Reading a nanobody interface with thiamin biosynthesis protein S

The surface this nanobody covers on thiamin biosynthesis protein S from Nemaliophycidae consists of a strand with backbone groups free for pairing, a helix bearing tyrosine and leucine side chains, and the adjoining loops. Acidic residues flank this largely nonpolar patch.

Target sequence: MQKQDFNIRINGEPFHCAQPITVYDLLVYLDIDIKANIVEYNHDILDVNKLRTTFVQEHDRIEIITLVGGG

Starting binder sequence: QVQLVESGGGLVQPGGSLRLSCAASGRGINEYSMNWVRQPPGKGLEWVSGITGDSILITYADSVEGRFTIIRDNDKKMVYLQMTSLKTEDTAVYYCAKGGKRLSPYNLDYEGQGTQVTVSS

Numbering runs sequentially along each chain, without an antibody numbering scheme. All structures and changes in binding here are computed, not measured.

At the start, the binder's CDR2 region supplies most of the interface. Its Ile56 and Ile58 make backbone hydrogen bonds with target Ala18 and His16, while its Thr52, Asp54, Ile56 and Leu57 gather around target Tyr29. From CDR3, Arg102 and Leu103 reach target Asp31 and Tyr29. Each candidate is made from, and compared with, the best design so far, called the parent.

1. Relative to the parent, T59V makes the nanobody a better predicted binder. Binder Thr59 hydrogen-bonds to the backbone of target Pro14 and rests against Phe15; valine gives up the bond but keeps the packing. Binder Asp62 also loses an unfavorable approach to target Glu13. A nonpolar neighbor for the phenyl ring and less charge repulsion may both help. Val59 is carried forward.

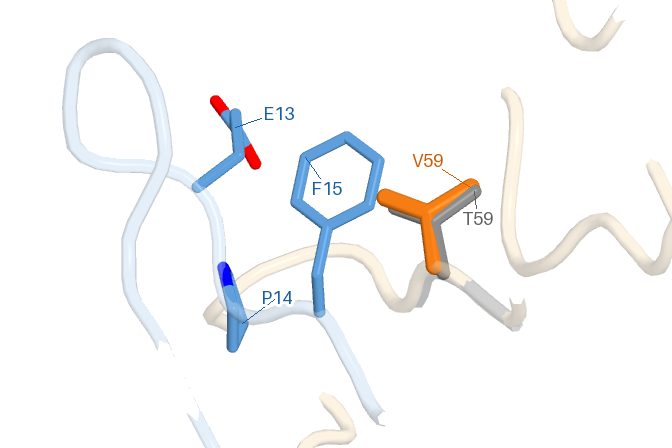
T59V beside target Glu13, Pro14 and Phe15, with the old side chain gray, the new one orange and target residues blue. These views use one predicted model apiece and draw its polar contacts as dashes; the text goes by what most predictions agree on, which may be fewer bonds.

2. After R102G, the binder is expected to lose affinity. Arginine lies against target Tyr29 and forms a salt bridge with Asp31, whereas glycine only grazes target Val28 and Tyr29. The cost could come from lost packing, lost charge pairing or a more flexible loop. The parent stays.

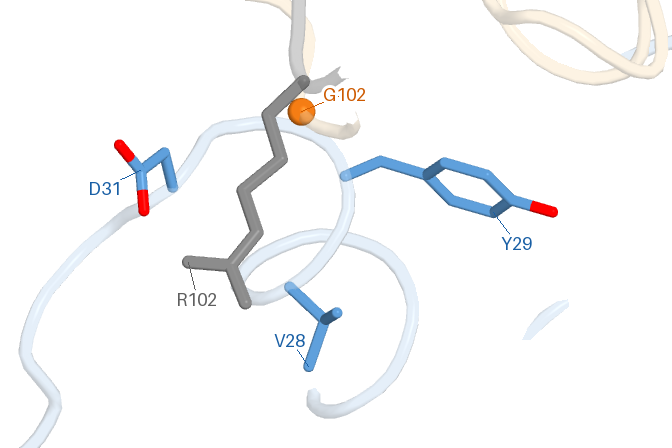
R102G with target Val28, Tyr29 and Asp31.

3. In brief, the prediction for I56Y+L57M+I58L is far worse. The original residues pair with the target backbone, and binder Leu57 nestles among target Phe15, Leu26, Tyr29 and Leu30. The candidate cannot be placed reliably, which suggests that broadly hydrophobic replacements are not enough here, though no single substitution can be blamed.

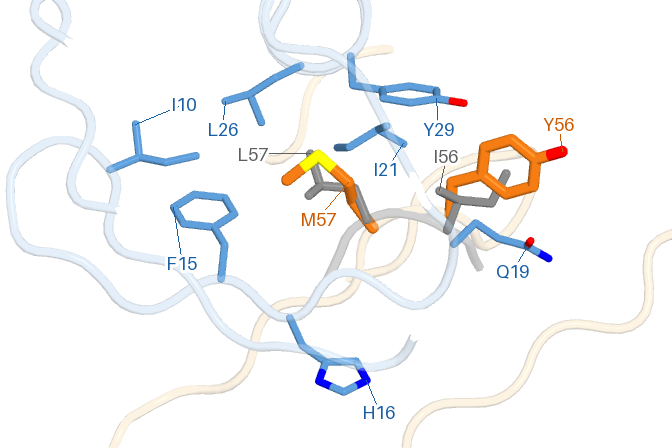
I56Y and L57M near target Phe15, Gln19, Leu26 and Tyr29.

4. Compared with the parent, I56F gives a much poorer predicted binder. Binder Ile56 fits against target Gln19 and Tyr29 while its backbone bonds to Ala18. With phenylalanine, no dependable binding arrangement emerges. Both side chains are nonpolar, so the site probably prefers isoleucine's compact, branched shape.

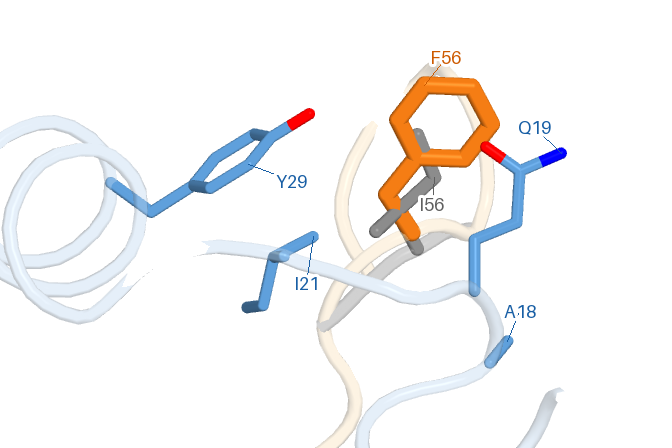
I56F with target Ala18, Gln19, Ile21 and Tyr29.

5. After I56N+L57F+V59I, modelled affinity falls sharply. The substitutions put a polar amide where the binder's isoleucine meets target Tyr29, and enlarge both side chains that press on target Phe15. The resulting complex is uncertain, so lost nonpolar contact and crowding remain possible explanations only.

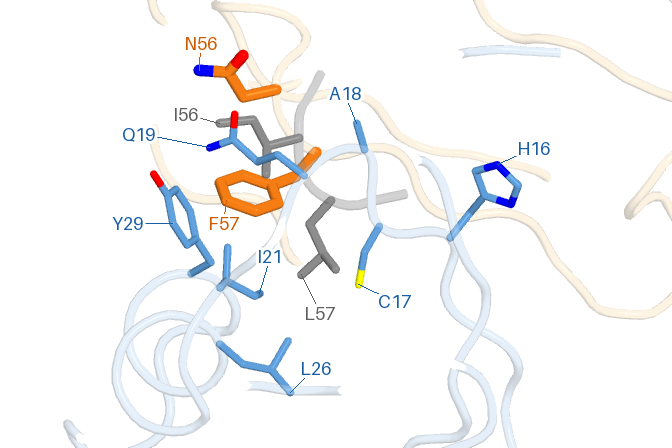
I56N and L57F near target Ala18, Gln19, Leu26 and Tyr29.

6. The computed verdict on T52F+L57Y+L103V is much worse. In the parent, all three positions touch target Tyr29, with binder Leu103 bonding backbone to backbone. Added aromatic rings could crowd that tyrosine, and valine could alter the CDR3 backbone, but there is no trustworthy structure to distinguish these effects.

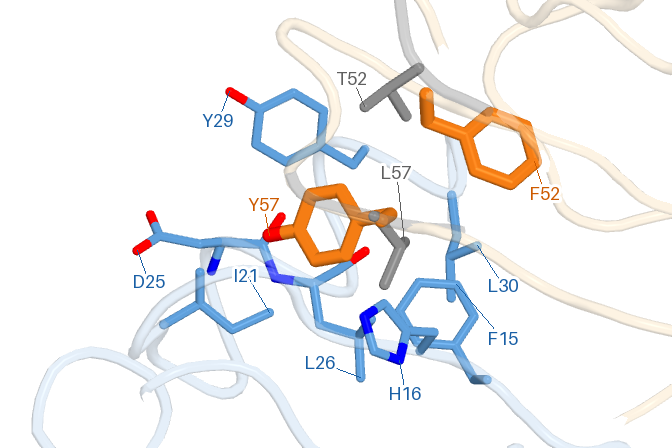
T52F and L57Y near target Phe15, Leu26, Tyr29 and Leu30.

7. Relative to the parent, I56K makes a far weaker predicted binder. A flexible, charged side chain replaces the isoleucine lying against target Gln19 and Tyr29, and the binder no longer has a well-defined placement. Together with I56F, this points to a need for both suitable shape and nonpolar character.

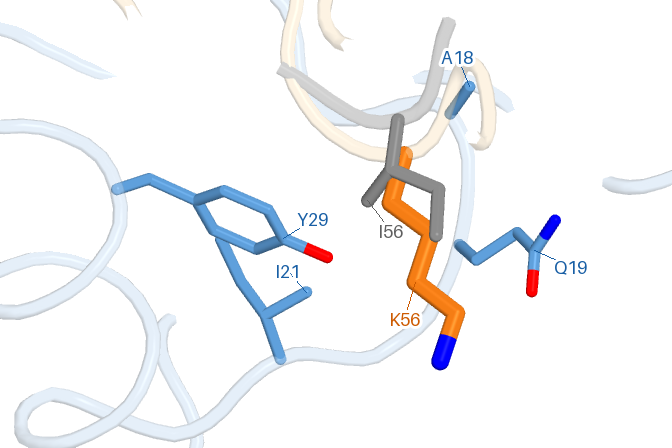
I56K with target Ala18, Gln19, Ile21 and Tyr29.

8. After D54N+V59T+S104R, a large loss in affinity is expected. Binder Asp54, which hydrogen-bonds to target Tyr29, loses its charge; position 59 returns to the less favored threonine; and arginine replaces a serine with no lasting target contact. The new contacts are unresolved, leaving the size of the loss unexplained.

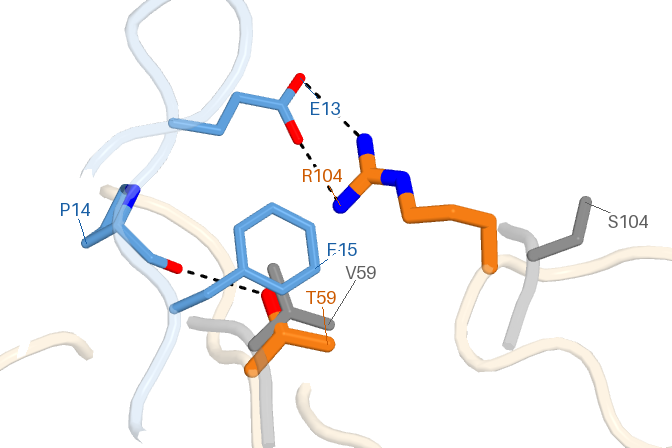
V59T and S104R with target Glu13, Pro14 and Phe15.

9. Summed up, I56W+L57W+R102K is predicted to be far worse. Lysine preserves the positive charge that faces target Asp31, but tryptophans replace much smaller side chains around target Tyr29. Excess bulk is a reasonable suspect, although the candidate yields no convincing complex in which to check it.

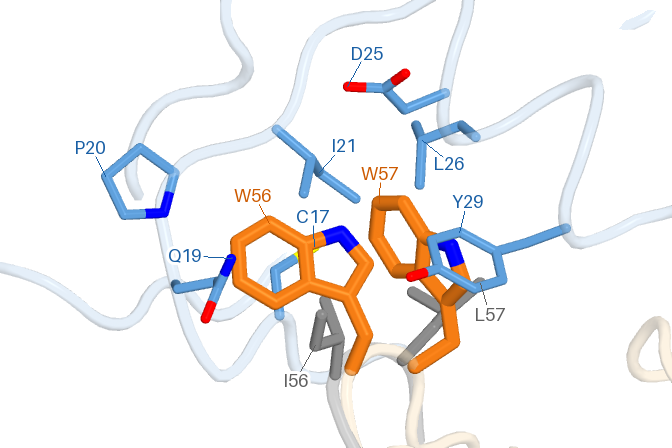
I56W and L57W, laid onto the parent's pose, near target Gln19, Ile21, Leu26 and Tyr29.

10. Against the parent, I58M makes a better predicted binder. Like isoleucine, methionine lies against target His16 and keeps the backbone hydrogen bond to it. Next door, binder Leu57 trades contact with target Leu30 for Cys17. These similar contacts do not clearly explain the gain, though an unbranched chain may settle more easily along the strand. Met58 joins Val59 in the parent.

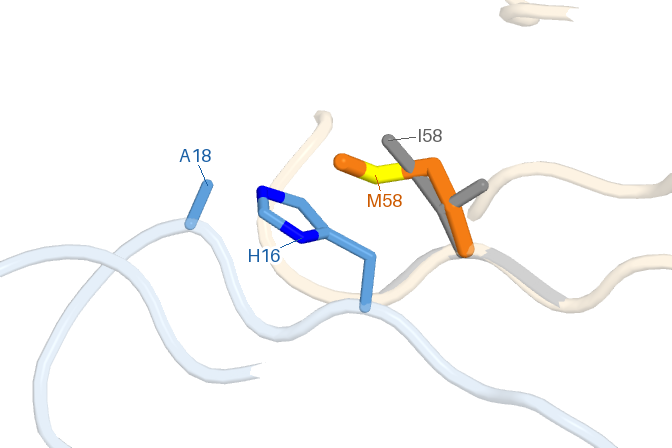
I58M with target His16 and Ala18.

11. After D54I+I56L+V59Y, computed affinity drops steeply. Isoleucine cannot reproduce binder Asp54's side-chain hydrogen bond to target Tyr29, leucine shifts the branch point at position 56, and tyrosine adds bulk where valine meets target Phe15. Any of these could contribute, and the bound arrangement is uncertain.

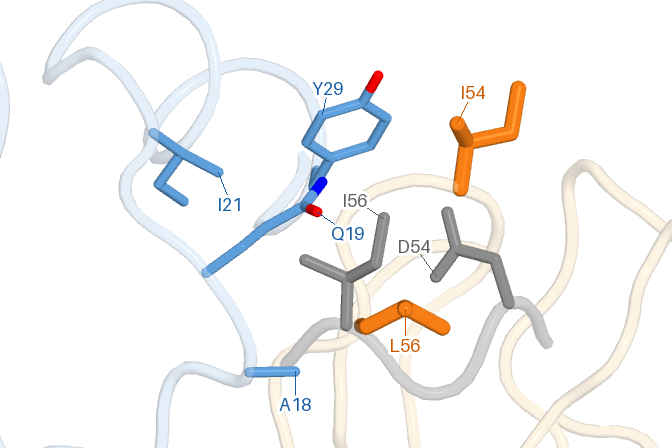
D54I and I56L with target Ala18, Gln19, Ile21 and Tyr29.

12. Put simply, the prediction for D54W is much worse. Aspartate both touches and hydrogen-bonds to target Tyr29; with tryptophan, the binder finds no reliable seat. This substitution isolates position 54 as sensitive, but changes its size, charge and hydrogen bonding all at once.

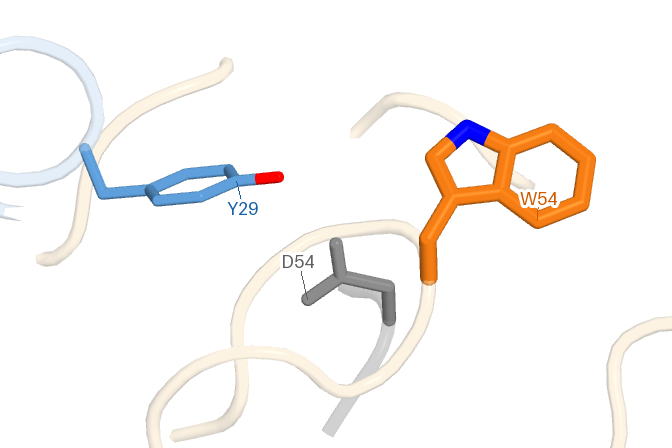
D54W with target Tyr29.

13. Relative to the parent, T52Q+S55I+L57I gives a far poorer predicted binder. Binder Thr52 touches target Tyr29, binder Ser55 brushes target Ala18, and binder Leu57 spans the target's strand and helix. Enlarging the first two and reshaping the third may disturb the loop's fit, though the new contacts cannot be assigned.

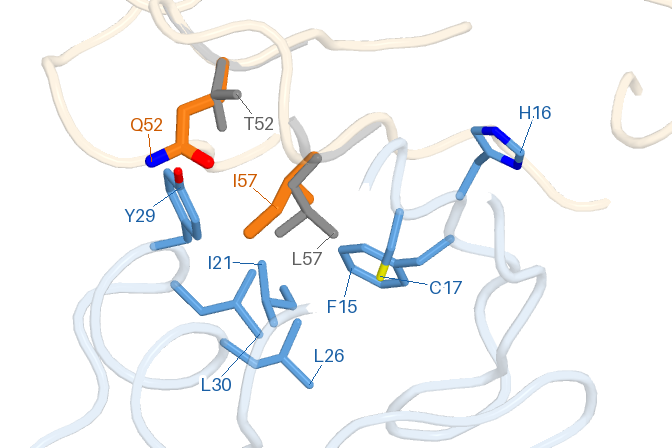
T52Q and L57I, laid onto the parent's pose, near target Phe15, Cys17, Leu26 and Tyr29.

14. After D54V, the binder is expected to lose much of its affinity. Valine is close to aspartate in size but has no polar group to offer target Tyr29, and again no credible complex emerges. Read alongside D54W, this suggests that aspartate's chemistry matters beyond its small size.

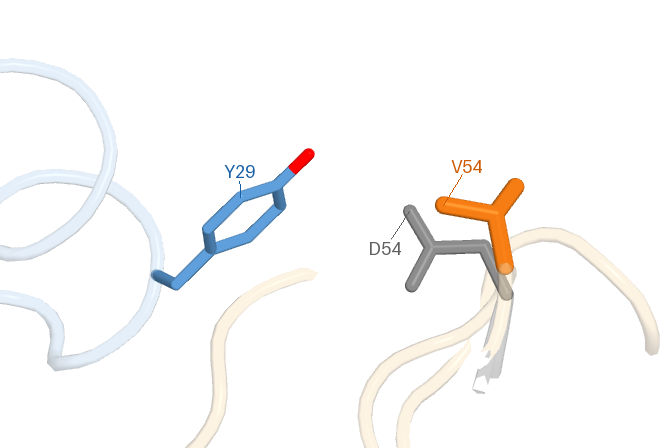
D54V with target Tyr29.

15. In short, D54M+V59T+R102E is computed to be far worse. Binder Met54 loses steady contact with the target. Binder Thr59 regains its bond to target Pro14, but binder Asp62 again approaches target Glu13 and loses its salt bridge to target Arg9. At binder position 102, glutamate sets a negative charge beside target Asp31, where arginine forms a salt bridge. Repulsion and a looser hold on target Tyr29, which binder Leu57 also leaves, probably combine.

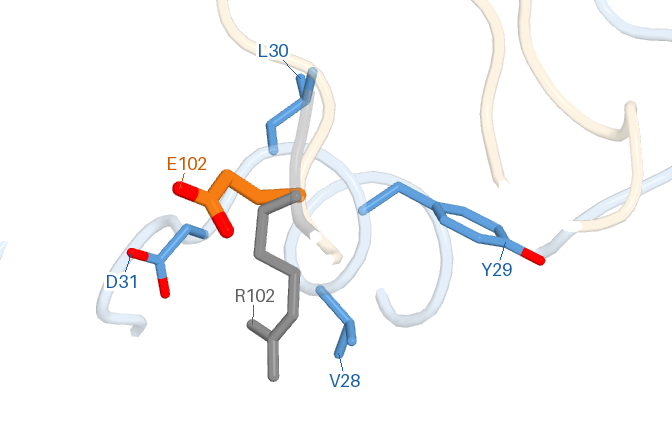
R102E with target Val28, Tyr29, Leu30 and Asp31.

16. Compared with the parent, T52R+R102Q+L103K makes a much weaker predicted binder. Glutamine cannot keep the salt bridge to target Asp31, and long, charged side chains arrive at two positions adjoining target Tyr29. Charge may be poorly accommodated there, but the binder's placement is too doubtful to say.

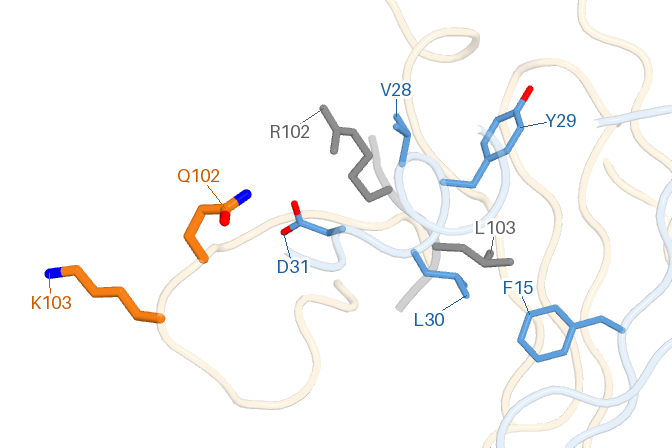
R102Q and L103K, laid onto the parent's pose, near target Phe15, Val28, Tyr29 and Asp31.

17. After M58W+R102T+P105R, the binder shows a predicted gain in affinity. Binder Trp58 keeps the backbone bond to target His16 and extends its packing to target Asp5, Cys17 and Ala18. Binder Thr102 gives up the salt bridge but still touches target Tyr29 and Asp31. Binder Arg105 forms a salt bridge with target Glu13, where proline has no steady contact. Nearby, binder Tyr60 and Glu65 engage target His16, while the bonds from binder Tyr60 to target Pro14 and binder Asp62 to target Arg9 disappear. Broader packing and the new charge pair plausibly outweigh the losses, though the credit cannot be divided. All three substitutions are carried forward.

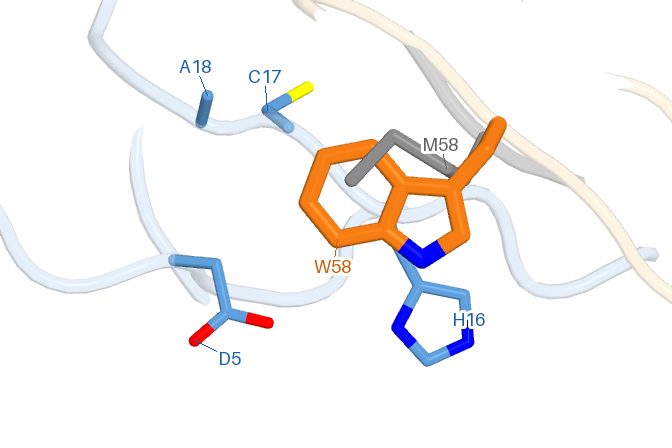
M58W with target Asp5, His16, Cys17 and Ala18.

18. The predicted verdict on I56F+T102R+R105L is far worse. Leucine removes the charge that pairs with target Glu13, and phenylalanine repeats a substitution that is damaging alone beside target Gln19 and Tyr29. Restoring binder Arg102 does not compensate, and no clear binding mode results.

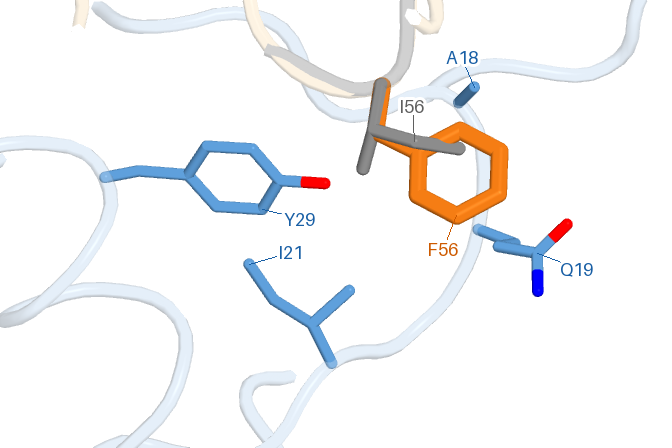
I56F with target Ala18, Gln19, Ile21 and Tyr29.

19. Relative to the parent, D54I+S55Q+I56H makes a much poorer predicted binder. Binder His56 keeps the backbone bond to target Ala18 and adds hydrogen bonds to Gln19 and Tyr29, while binder Gln55, like serine, only skims target Ala18. However, binder Ile54 loses the hydrogen bond and most of the contact with target Tyr29, and binder Leu103 leaves target Phe15. The new polar contacts apparently cannot repay what is lost.

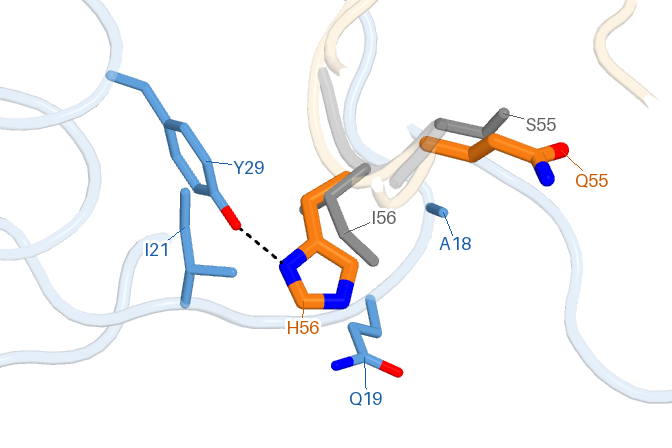
S55Q and I56H with target Ala18, Gln19, Ile21 and Tyr29.

The best design overall is candidate 17, which differs from the start by I58W+T59V+R102T+P105R. It is predicted to bind far better than the starting design, and its interface is modelled with confidence.

Final binder sequence: QVQLVESGGGLVQPGGSLRLSCAASGRGINEYSMNWVRQPPGKGLEWVSGITGDSILWVYADSVEGRFTIIRDNDKKMVYLQMTSLKTEDTAVYYCAKGGKTLSRYNLDYEGQGTQVTVSS

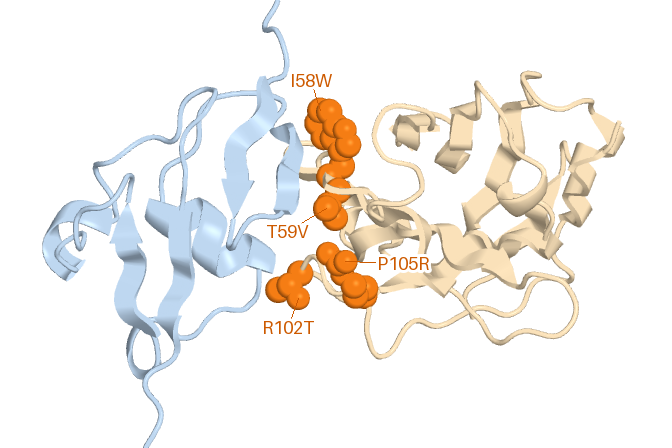
The whole final complex, with the target pale blue, the binder pale orange and side chains that differ from the start as orange spheres.

The predictions favor a binder that closely surrounds target Tyr29 while pairing with the backbone at target His16 and Ala18. On the binder, that means a small, polar aspartate at 54 and a compact, nonpolar isoleucine at 56, both supported by single substitutions. Binder Thr52, Leu57 and Leu103 complete this core, although they are only ever changed in combination, so their individual requirements are less certain.

Around the core, the predictions favor a small nonpolar valine at binder position 59 against target Phe15, and methionine or, in combination, the broader tryptophan at 58 over target His16. The best combination also places a positive side chain at binder position 105 beside target Glu13, and keeps one at 102, not necessarily charged, that can touch target Tyr29 and Asp31. The changes to avoid in the binder are nonpolar replacements at 54, aromatic or charged ones at 56, glycine at 102 and, more tentatively, extra bulk at 57 or negative charge facing the target's Glu13 and Asp31.